# Designing a minibinder for molybdopterin synthase

The target is the molybdopterin synthase catalytic subunit from Neorhodopirellula.

Target sequence: MDERPIETLVEVRVTNGPIHSPYPFPPASIDNAGAVIMFRGIVRPNEKSIDVEDLNAAREKPIEGLKYQVYQPMTTRELTRLAAAQAQRHGILAVDVDHSEGFVAAGECSFVLQVAGEHRDEAIRFIDEFIVEMKRQVPIWKVPRWQISRT

Starting binder: NLIDELLEEMNEVLEEMERLGLDTEEHRERARELFDRMVEELMRLFREIRSVKDKEEAARAEEALLDRNRKIRRVKERVARMMEERARRAR

Here is the predicted structure of the unmutated complex.
Amino acid sequence: MDERPIETLVEVRVTNGPIHSPYPFPPASIDNAGAVIMFRGIVRPNEKSIDVEDLNAAREKPIEGLKYQVYQPMTTRELTRLAAAQAQRHGILAVDVDHSEGFVAAGECSFVLQVAGEHRDEAIRFIDEFIVEMKRQVPIWKVPRWQISRT
Amino acid sequence: NLIDELLEEMNEVLEEMERLGLDTEEHRERARELFDRMVEELMRLFREIRSVKDKEEAARAEEALLDRNRKIRRVKERVARMMEERARRAR
Repeated sequence: MDERPIETLVEVRVTNGPIHSPYPFPPASIDNAGAVIMFRGIVRPNEKSIDVEDLNAAREKPIEGLKYQVYQPMTTRELTRLAAAQAQRHGILAVDVDHSEGFVAAGECSFVLQVAGEHRDEAIRFIDEFIVEMKRQVPIWKVPRWQISRT
Repeated sequence: NLIDELLEEMNEVLEEMERLGLDTEEHRERARELFDRMVEELMRLFREIRSVKDKEEAARAEEALLDRNRKIRRVKERVARMMEERARRAR
């Protein structure tokens, strides 16, 4: 019966446009960390389309980028709630989430997840589970900007 | 309520594609149209909630829209699985 609160740092931002670098964690928040992991979501130059005729070609078409649609303050609130819940679930020391809204060009970064764990195993599990649940629960939708065909 | 109607129609289209193996351009275009309309309506409703002044009413509406968001996400996952299966059969 240890009910002392876990002093987990949780930071969440929604950034208009591409994300460049994460902010470093304050040293005091991670003084017991044995692992710090950063996941970067990069916009690929191709996107799947349901109406693709060539099934073997994976069925992807080239894009200029993705436009991310969010709904504030609900998007930030839901990201924060999920990050806090998942950090508690996995015993995470610090987590920083940054997700784009608006247009992000192919090759640019639209998502940064920085995680500090006492050991690497919980940080890795956090990253995998958080991303799955974020895509399922958080109202963030992407709309491709398809390239104009070259003939 | 429109989202619920669109989900029902989408389920019908997806069943025809899966059960009958109908992988026609018409079915794919219809599914895409229904999906886009569902997302557009969801986004419209999220924007309308911002003008709701009663906090309890807004919270209930938000919960309902988050539930619909999850349902539309499940449709997206189902479509992704169908596309994956279609690619396997084409090999």

Every structure and outcome here comes from computational prediction, not from an assay.

## The surface around target Y71 and W141

Step 1 makes three binder replacements: M43F, R73K and M83Y. M43 rests against target Y71 and W141, and M83 against target K48 and I50. R73 hydrogen-bonds to the target backbone at K135 and I140 and contacts K135, R136 and W141. Provided all three are present, the binder's hold is predicted to tighten greatly, and this design becomes the parent, the best so far. F43 additionally reaches target Q69, K73 keeps the backbone bonds, and Y83 retains target I50. A ring may suit the aromatic surface facing position 43, but no replacement can be credited alone.

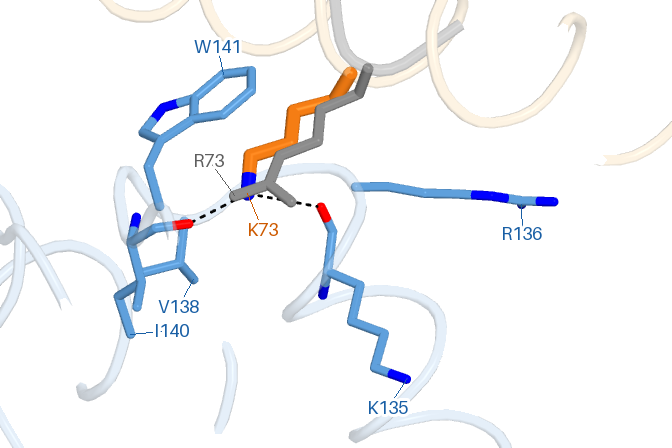
R73K near target K135, R136, I140 and W141, with the old side chain gray, the new one orange and target residues blue. Dashes in these pictures mark polar contacts in a single prediction; the text counts only contacts that most of the models share.

Step 2 tries L66E, K73L, K76R and R86S. In the parent, L66 touches target E78 and P139, K73 bonds to the target backbone, K76 grazes target W141, and R86 holds target L55. The model returns severely impaired binding, so the parent stays. The binder docks differently, with E66 on target W141, L73 on target Q69 and Y71, R76 bonded to the backbone of target V70, and S86 disengaged. Leucine's side chain cannot donate hydrogen bonds, which may cost the binder an anchor.

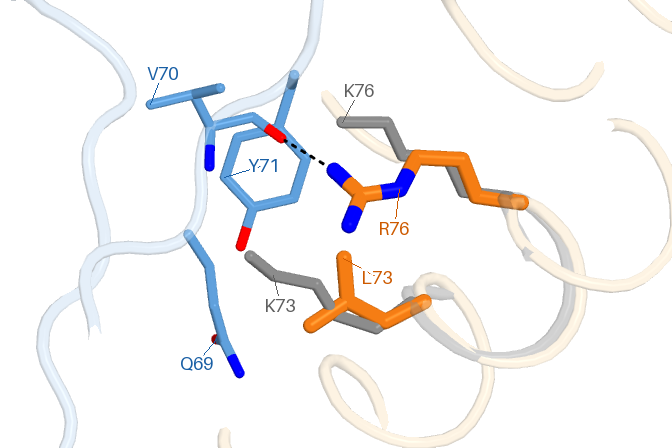
K73L and K76R near target Q69, V70 and Y71, with the old binder laid onto the new pose.

Step 3 combines F43I, N69Y and R86Q. F43 covers target Q69, Y71 and W141, and R86 holds target L55. N69 touches target P139 and hydrogen-bonds to W141 and the backbone of Q137. The likely effect, by prediction, is much weaker binding. I43 keeps only target Y71, and Q86 hardly reaches L55. Y69 bonds to the target backbone at V138 and I140 instead, and its bulk may displace neighbors, since binder L42 and F46 also lose contacts.

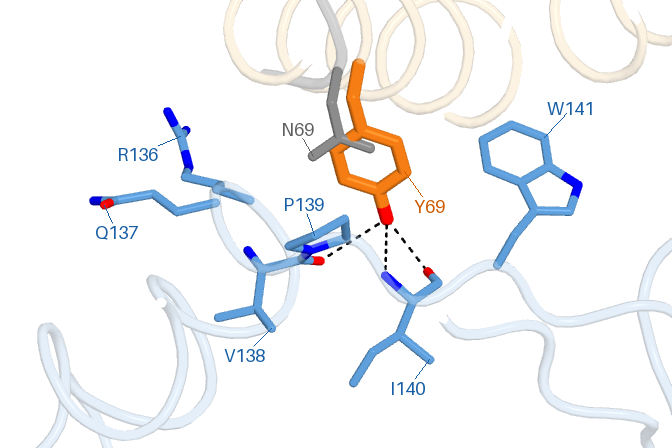
N69Y beside the target stretch from R136 to W141.

Step 4 introduces R32W, F35Y, F43M and E62I. R32 touches target V52, F35 brushes target W141, and F43 covers the aromatic patch. E62 lies on target M74 and forms a salt bridge with R77. Scored against the target, the variant shows a large predicted loss in affinity. The model cannot place it reliably, so the cause is uncertain. Methionine at 43 docked in the starting design, making it an unlikely sole explanation.

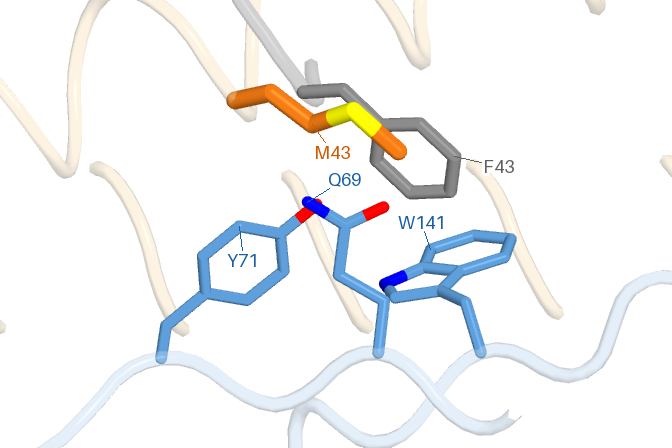
F43M with target Q69, Y71 and W141.

Step 5 tests R28Y, F43W and F46L. R28 touches target V52 and L55 and bonds to the V52 backbone, while F43 and F46 flank target Y71, with F46 also on M74 and P139. The model suggests that affinity ends up lower than the parent's. W43 spreads onto target V70 and P139, while L46 gives up P139 and gains a backbone bond with Y71. Y28 contacts target I50 and L55 but loses the V52 bond. Broader contact at 43 apparently does not offset changes elsewhere.

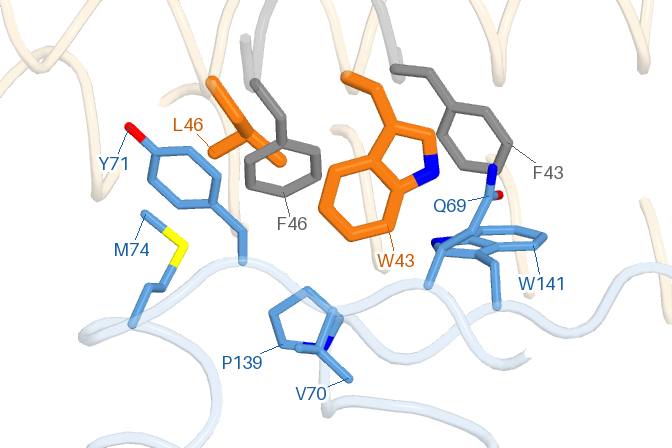
F43W and F46L around target Q69, Y71, M74, P139 and W141.

## The third helix, from target P139 to L55

Step 6 brings L66F, R81T, Y83W and R86K. L66 sits on target E78 and P139, Y83 on target I50, and R86 on target L55, with a bond to its backbone. Binder R81 has no stable partner. With these present, the predicted hold loosens sharply. F66 trades target E78 for M74, W83 leaves I50, and K86 touches L55 without the bond. The larger rings may fit poorly, and lysine offers fewer bonding geometries than arginine.

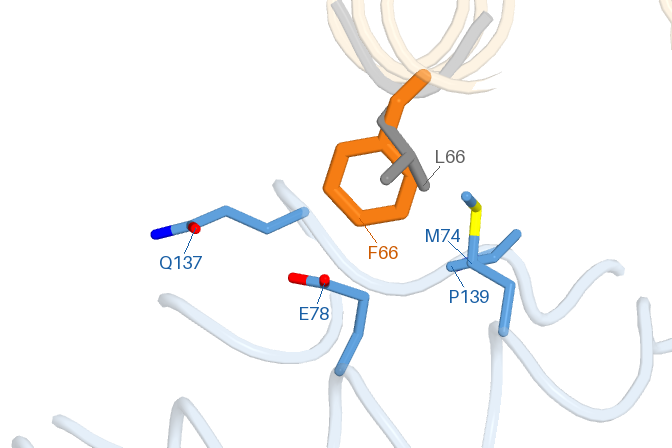
L66F among target M74, E78, Q137 and P139.

Step 7 makes E25I, E62Y and N69K. E25 touches target V52 and the like-charged E53, E62 pairs with target R77, and N69 bonds to target Q137 and W141. The model reports badly impaired binding. No trustworthy pose emerges. Any relief of repulsion at 25 may be outweighed by removing the acid at 62 and the compact amide at 69.

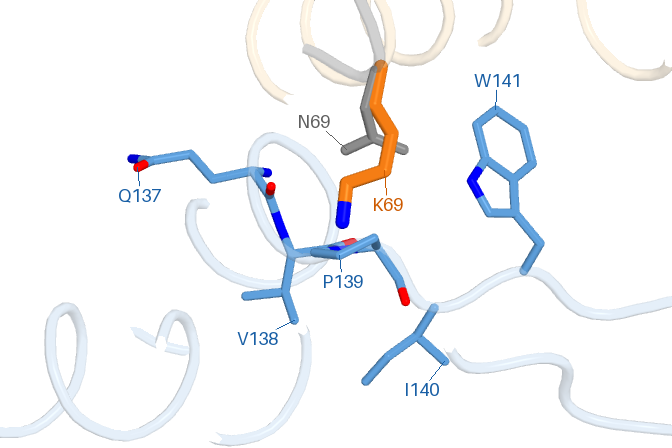
N69K near target Q137, P139 and W141, with the variant laid onto the earlier design's pose.

Step 8 tries R28F, F46L, K73R and Y83E. R28 grips target V52 and L55, F46 spans target Y71, M74 and P139, K73 bonds to the target backbone, and Y83 touches target I50. Binding is expected to become much weaker. R73 preserves the backbone bonds and E83 still meets I50, but F28 only skims I50 and L46 again misses P139. The losses at 28 and 46 are plausible causes, so this says little about arginine versus lysine at 73.

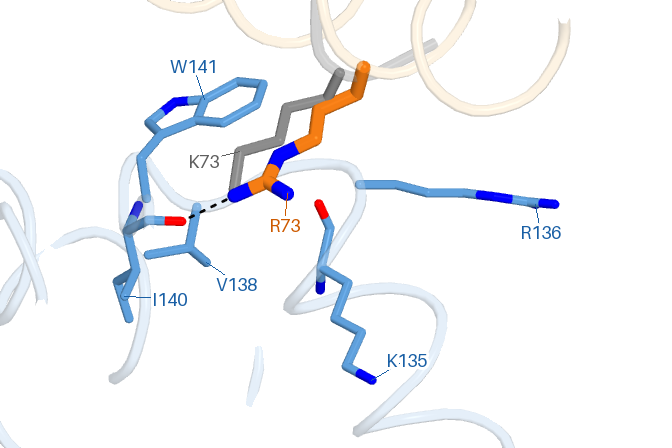
K73R beside target K135, R136, I140 and W141.

## The acidic loop and the nonpolar center

Step 9 combines E25A, E29R, F46M and E85A. E25 lies close to the like-charged target E53, E29 touches target V52, and F46 contacts target Y71, M74 and P139. Binder E85 has no lasting contact. Against the target, this variant shows a predicted gain in affinity and becomes the parent. A25 removes the repulsion and R29 forms a salt bridge with target E53. M46 keeps target Y71 and P139, while binder I49 picks up M74 and binder A87 reaches target R59. A85 stays out of contact. Better charge matching is a plausible reason, though it is not isolated.

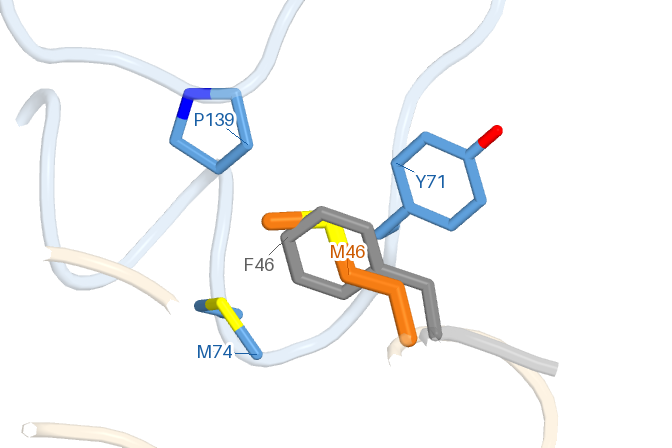
F46M with target Y71, M74 and P139.

Step 10 introduces F43I, E62L, N69V and K76Y. F43 covers target Q69, Y71 and W141, E62 pairs with target R77, N69 bonds to target Q137 and W141, and K76 grazes W141. The model puts affinity far below the parent's. It finds no dependable docking arrangement. Leucine and valine cannot make the polar links of E62 and N69, which may contribute.

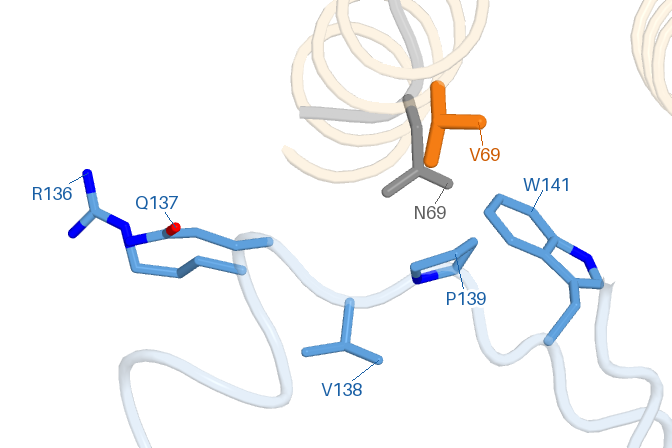
N69V near target Q137, P139 and W141.

Step 11 tests L42K, M46E, R70L and R86T. L42 rests on target W141, M46 on target Y71 and P139, R70 on target Q137, and R86 on target L55. Given these replacements, the modelled hold loosens drastically. The pose is again unresolved. Charges at 42 and 46 would face largely nonpolar surface, where shedding their water is probably costly.

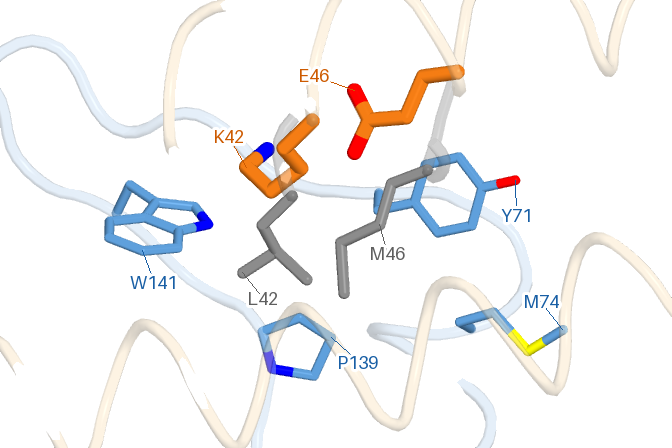
M46E and L42K near target Y71, M74, P139 and W141.

Step 12 makes R32H, E62L, L66V and R74K. R32 touches target V52 and bonds to the backbone of I50. E62 pairs with target R77, L66 covers target M74, E78 and P139, and binder R74 has no regular partner. The model's output is strongly impaired binding. H32 loses the backbone bond, L62 touches R77 without a salt bridge, and the shorter V66 misses P139. Binder E63 now pairs with target R77 and R81, apparently without making up for those losses.

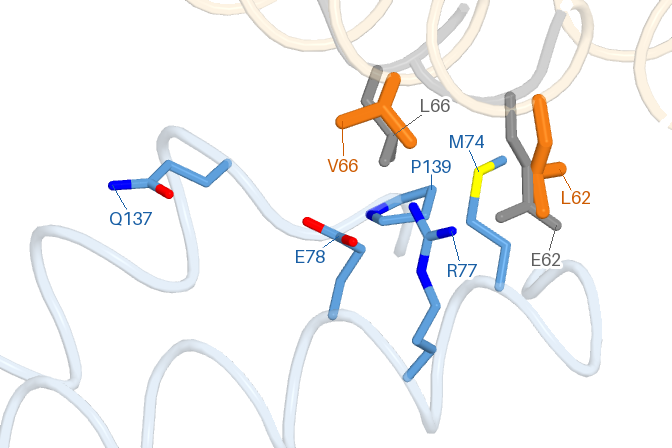
L66V and E62L among target M74, R77, E78 and P139.

## Around target Q137 and the I50 loop

Step 13 tries F35L, L42I, N69D and Y83F. F35 brushes target W141 and L42 rests on it, N69 bonds to target Q137 and W141, and Y83 covers target I50 and L55. The likely effect in the model is weaker binding. L35 and I42 lose W141, and F83 exchanges L55 for V52. D69 keeps the W141 bond but not the one to the Q137 backbone, probably because aspartate lacks asparagine's hydrogen-bond donor.

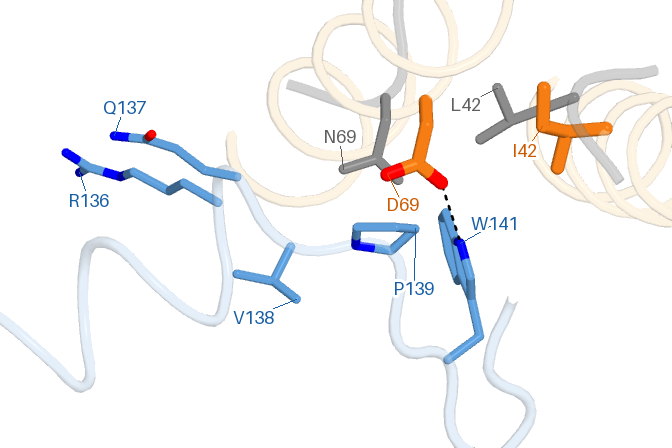
N69D and L42I near target Q137, P139 and W141.

Step 14 combines R28M, R32E, F43Y and I49V. R28 and R32 bond to the target backbone at V52 and I50 respectively, F43 spans target Q69, Y71 and W141, and I49 touches target M74. The variant's computed affinity falls steeply. M28 and E32 touch I50 without those bonds, and binder R29 loses its salt bridge to target E53. Y43 keeps only Y71, and V49 scarcely reaches M74. Removing positive charge beside an acidic loop may be part of the cost.

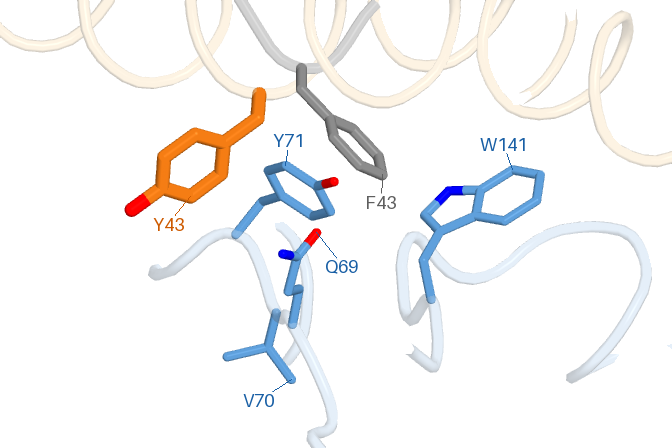
F43Y with target Q69, V70, Y71 and W141.

Step 15 brings R32I, N69M, E77T and Y83F. R32 bonds to the backbone of target I50, N69 bonds to target Q137 and W141, binder E77 pairs with target R136, and Y83 covers target I50 and L55. The model suggests much lower affinity. F83 keeps both contacts, but I32 and T77 lose their polar links. M69 lies along target Q137, V138 and P139 without hydrogen bonds, suggesting that filling this space is not enough.

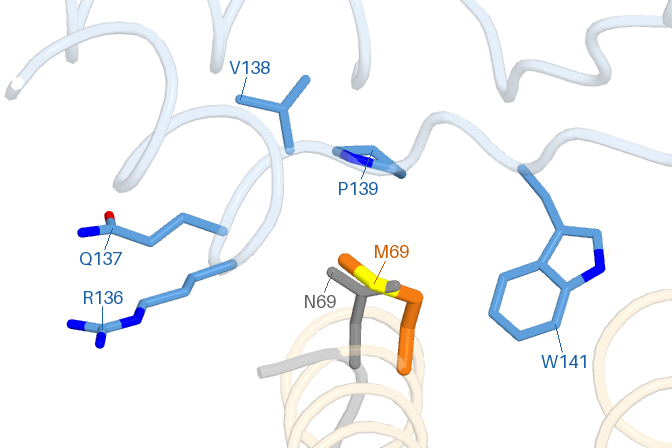
N69M beside target Q137, V138, P139 and W141.

Step 16 tests R28F, R32M and D54S. The two arginines touch target V52 and bond to the backbone of its loop, while binder D54 has no persistent contact. Provided these replacements are present, the hold is predicted to loosen. F28 lies on target L55, M32 lies on target I50, and S54 stays disengaged. Both backbone bonds are gone, and nonpolar contact seems an incomplete substitute.

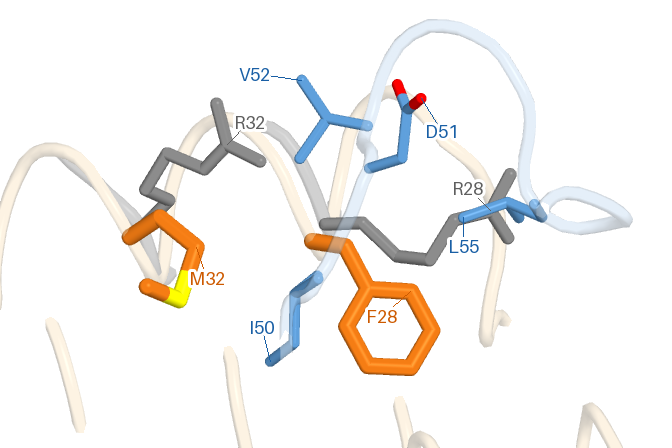
R28F and R32M along target I50, D51, V52 and L55.

## What the target asks of a binder

The best design is the parent from step 9, carrying M43F, R73K, M83Y, E25A, E29R, F46M and E85A. Its interface is modelled with confidence, and its predicted binding is far better than the starting design's.

Final binder: NLIDELLEEMNEVLEEMERLGLDTAEHRRRARELFDRMVEELFRLMREIRSVKDKEEAARAEEALLDRNRKIKRVKERVARMYEARARRAR

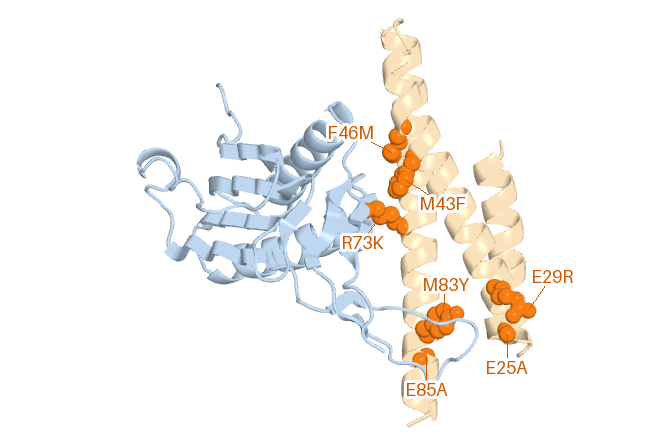
The final complex, with the target pale blue, the binder pale orange and side chains that differ from the start as orange spheres.

Because replacements always come in groups, preferences at single positions remain inferences. The predictions favor a nonpolar center, with binder V39, L42, F43 and I72 around target W141, and M46, I49 and L66 across target Y71, M74 and P139. Phenylalanine appears to suit 43, and the side chains at 46 and 66 should reach P139.

Around that center, they favor asparagine at binder position 69, a basic hydrogen-bond donor at 73, and glutamates at 62 and 77 facing target R77 and R136. Along the target's I50 to L55 loop, they favor arginines at 28, 29, 32 and 86, tyrosine at 83, and no acid at 25.

The predictions argue against placing charges in the nonpolar center, adding bulk at 66 or 69, and trading backbone hydrogen bonds or salt bridges for nonpolar contact alone.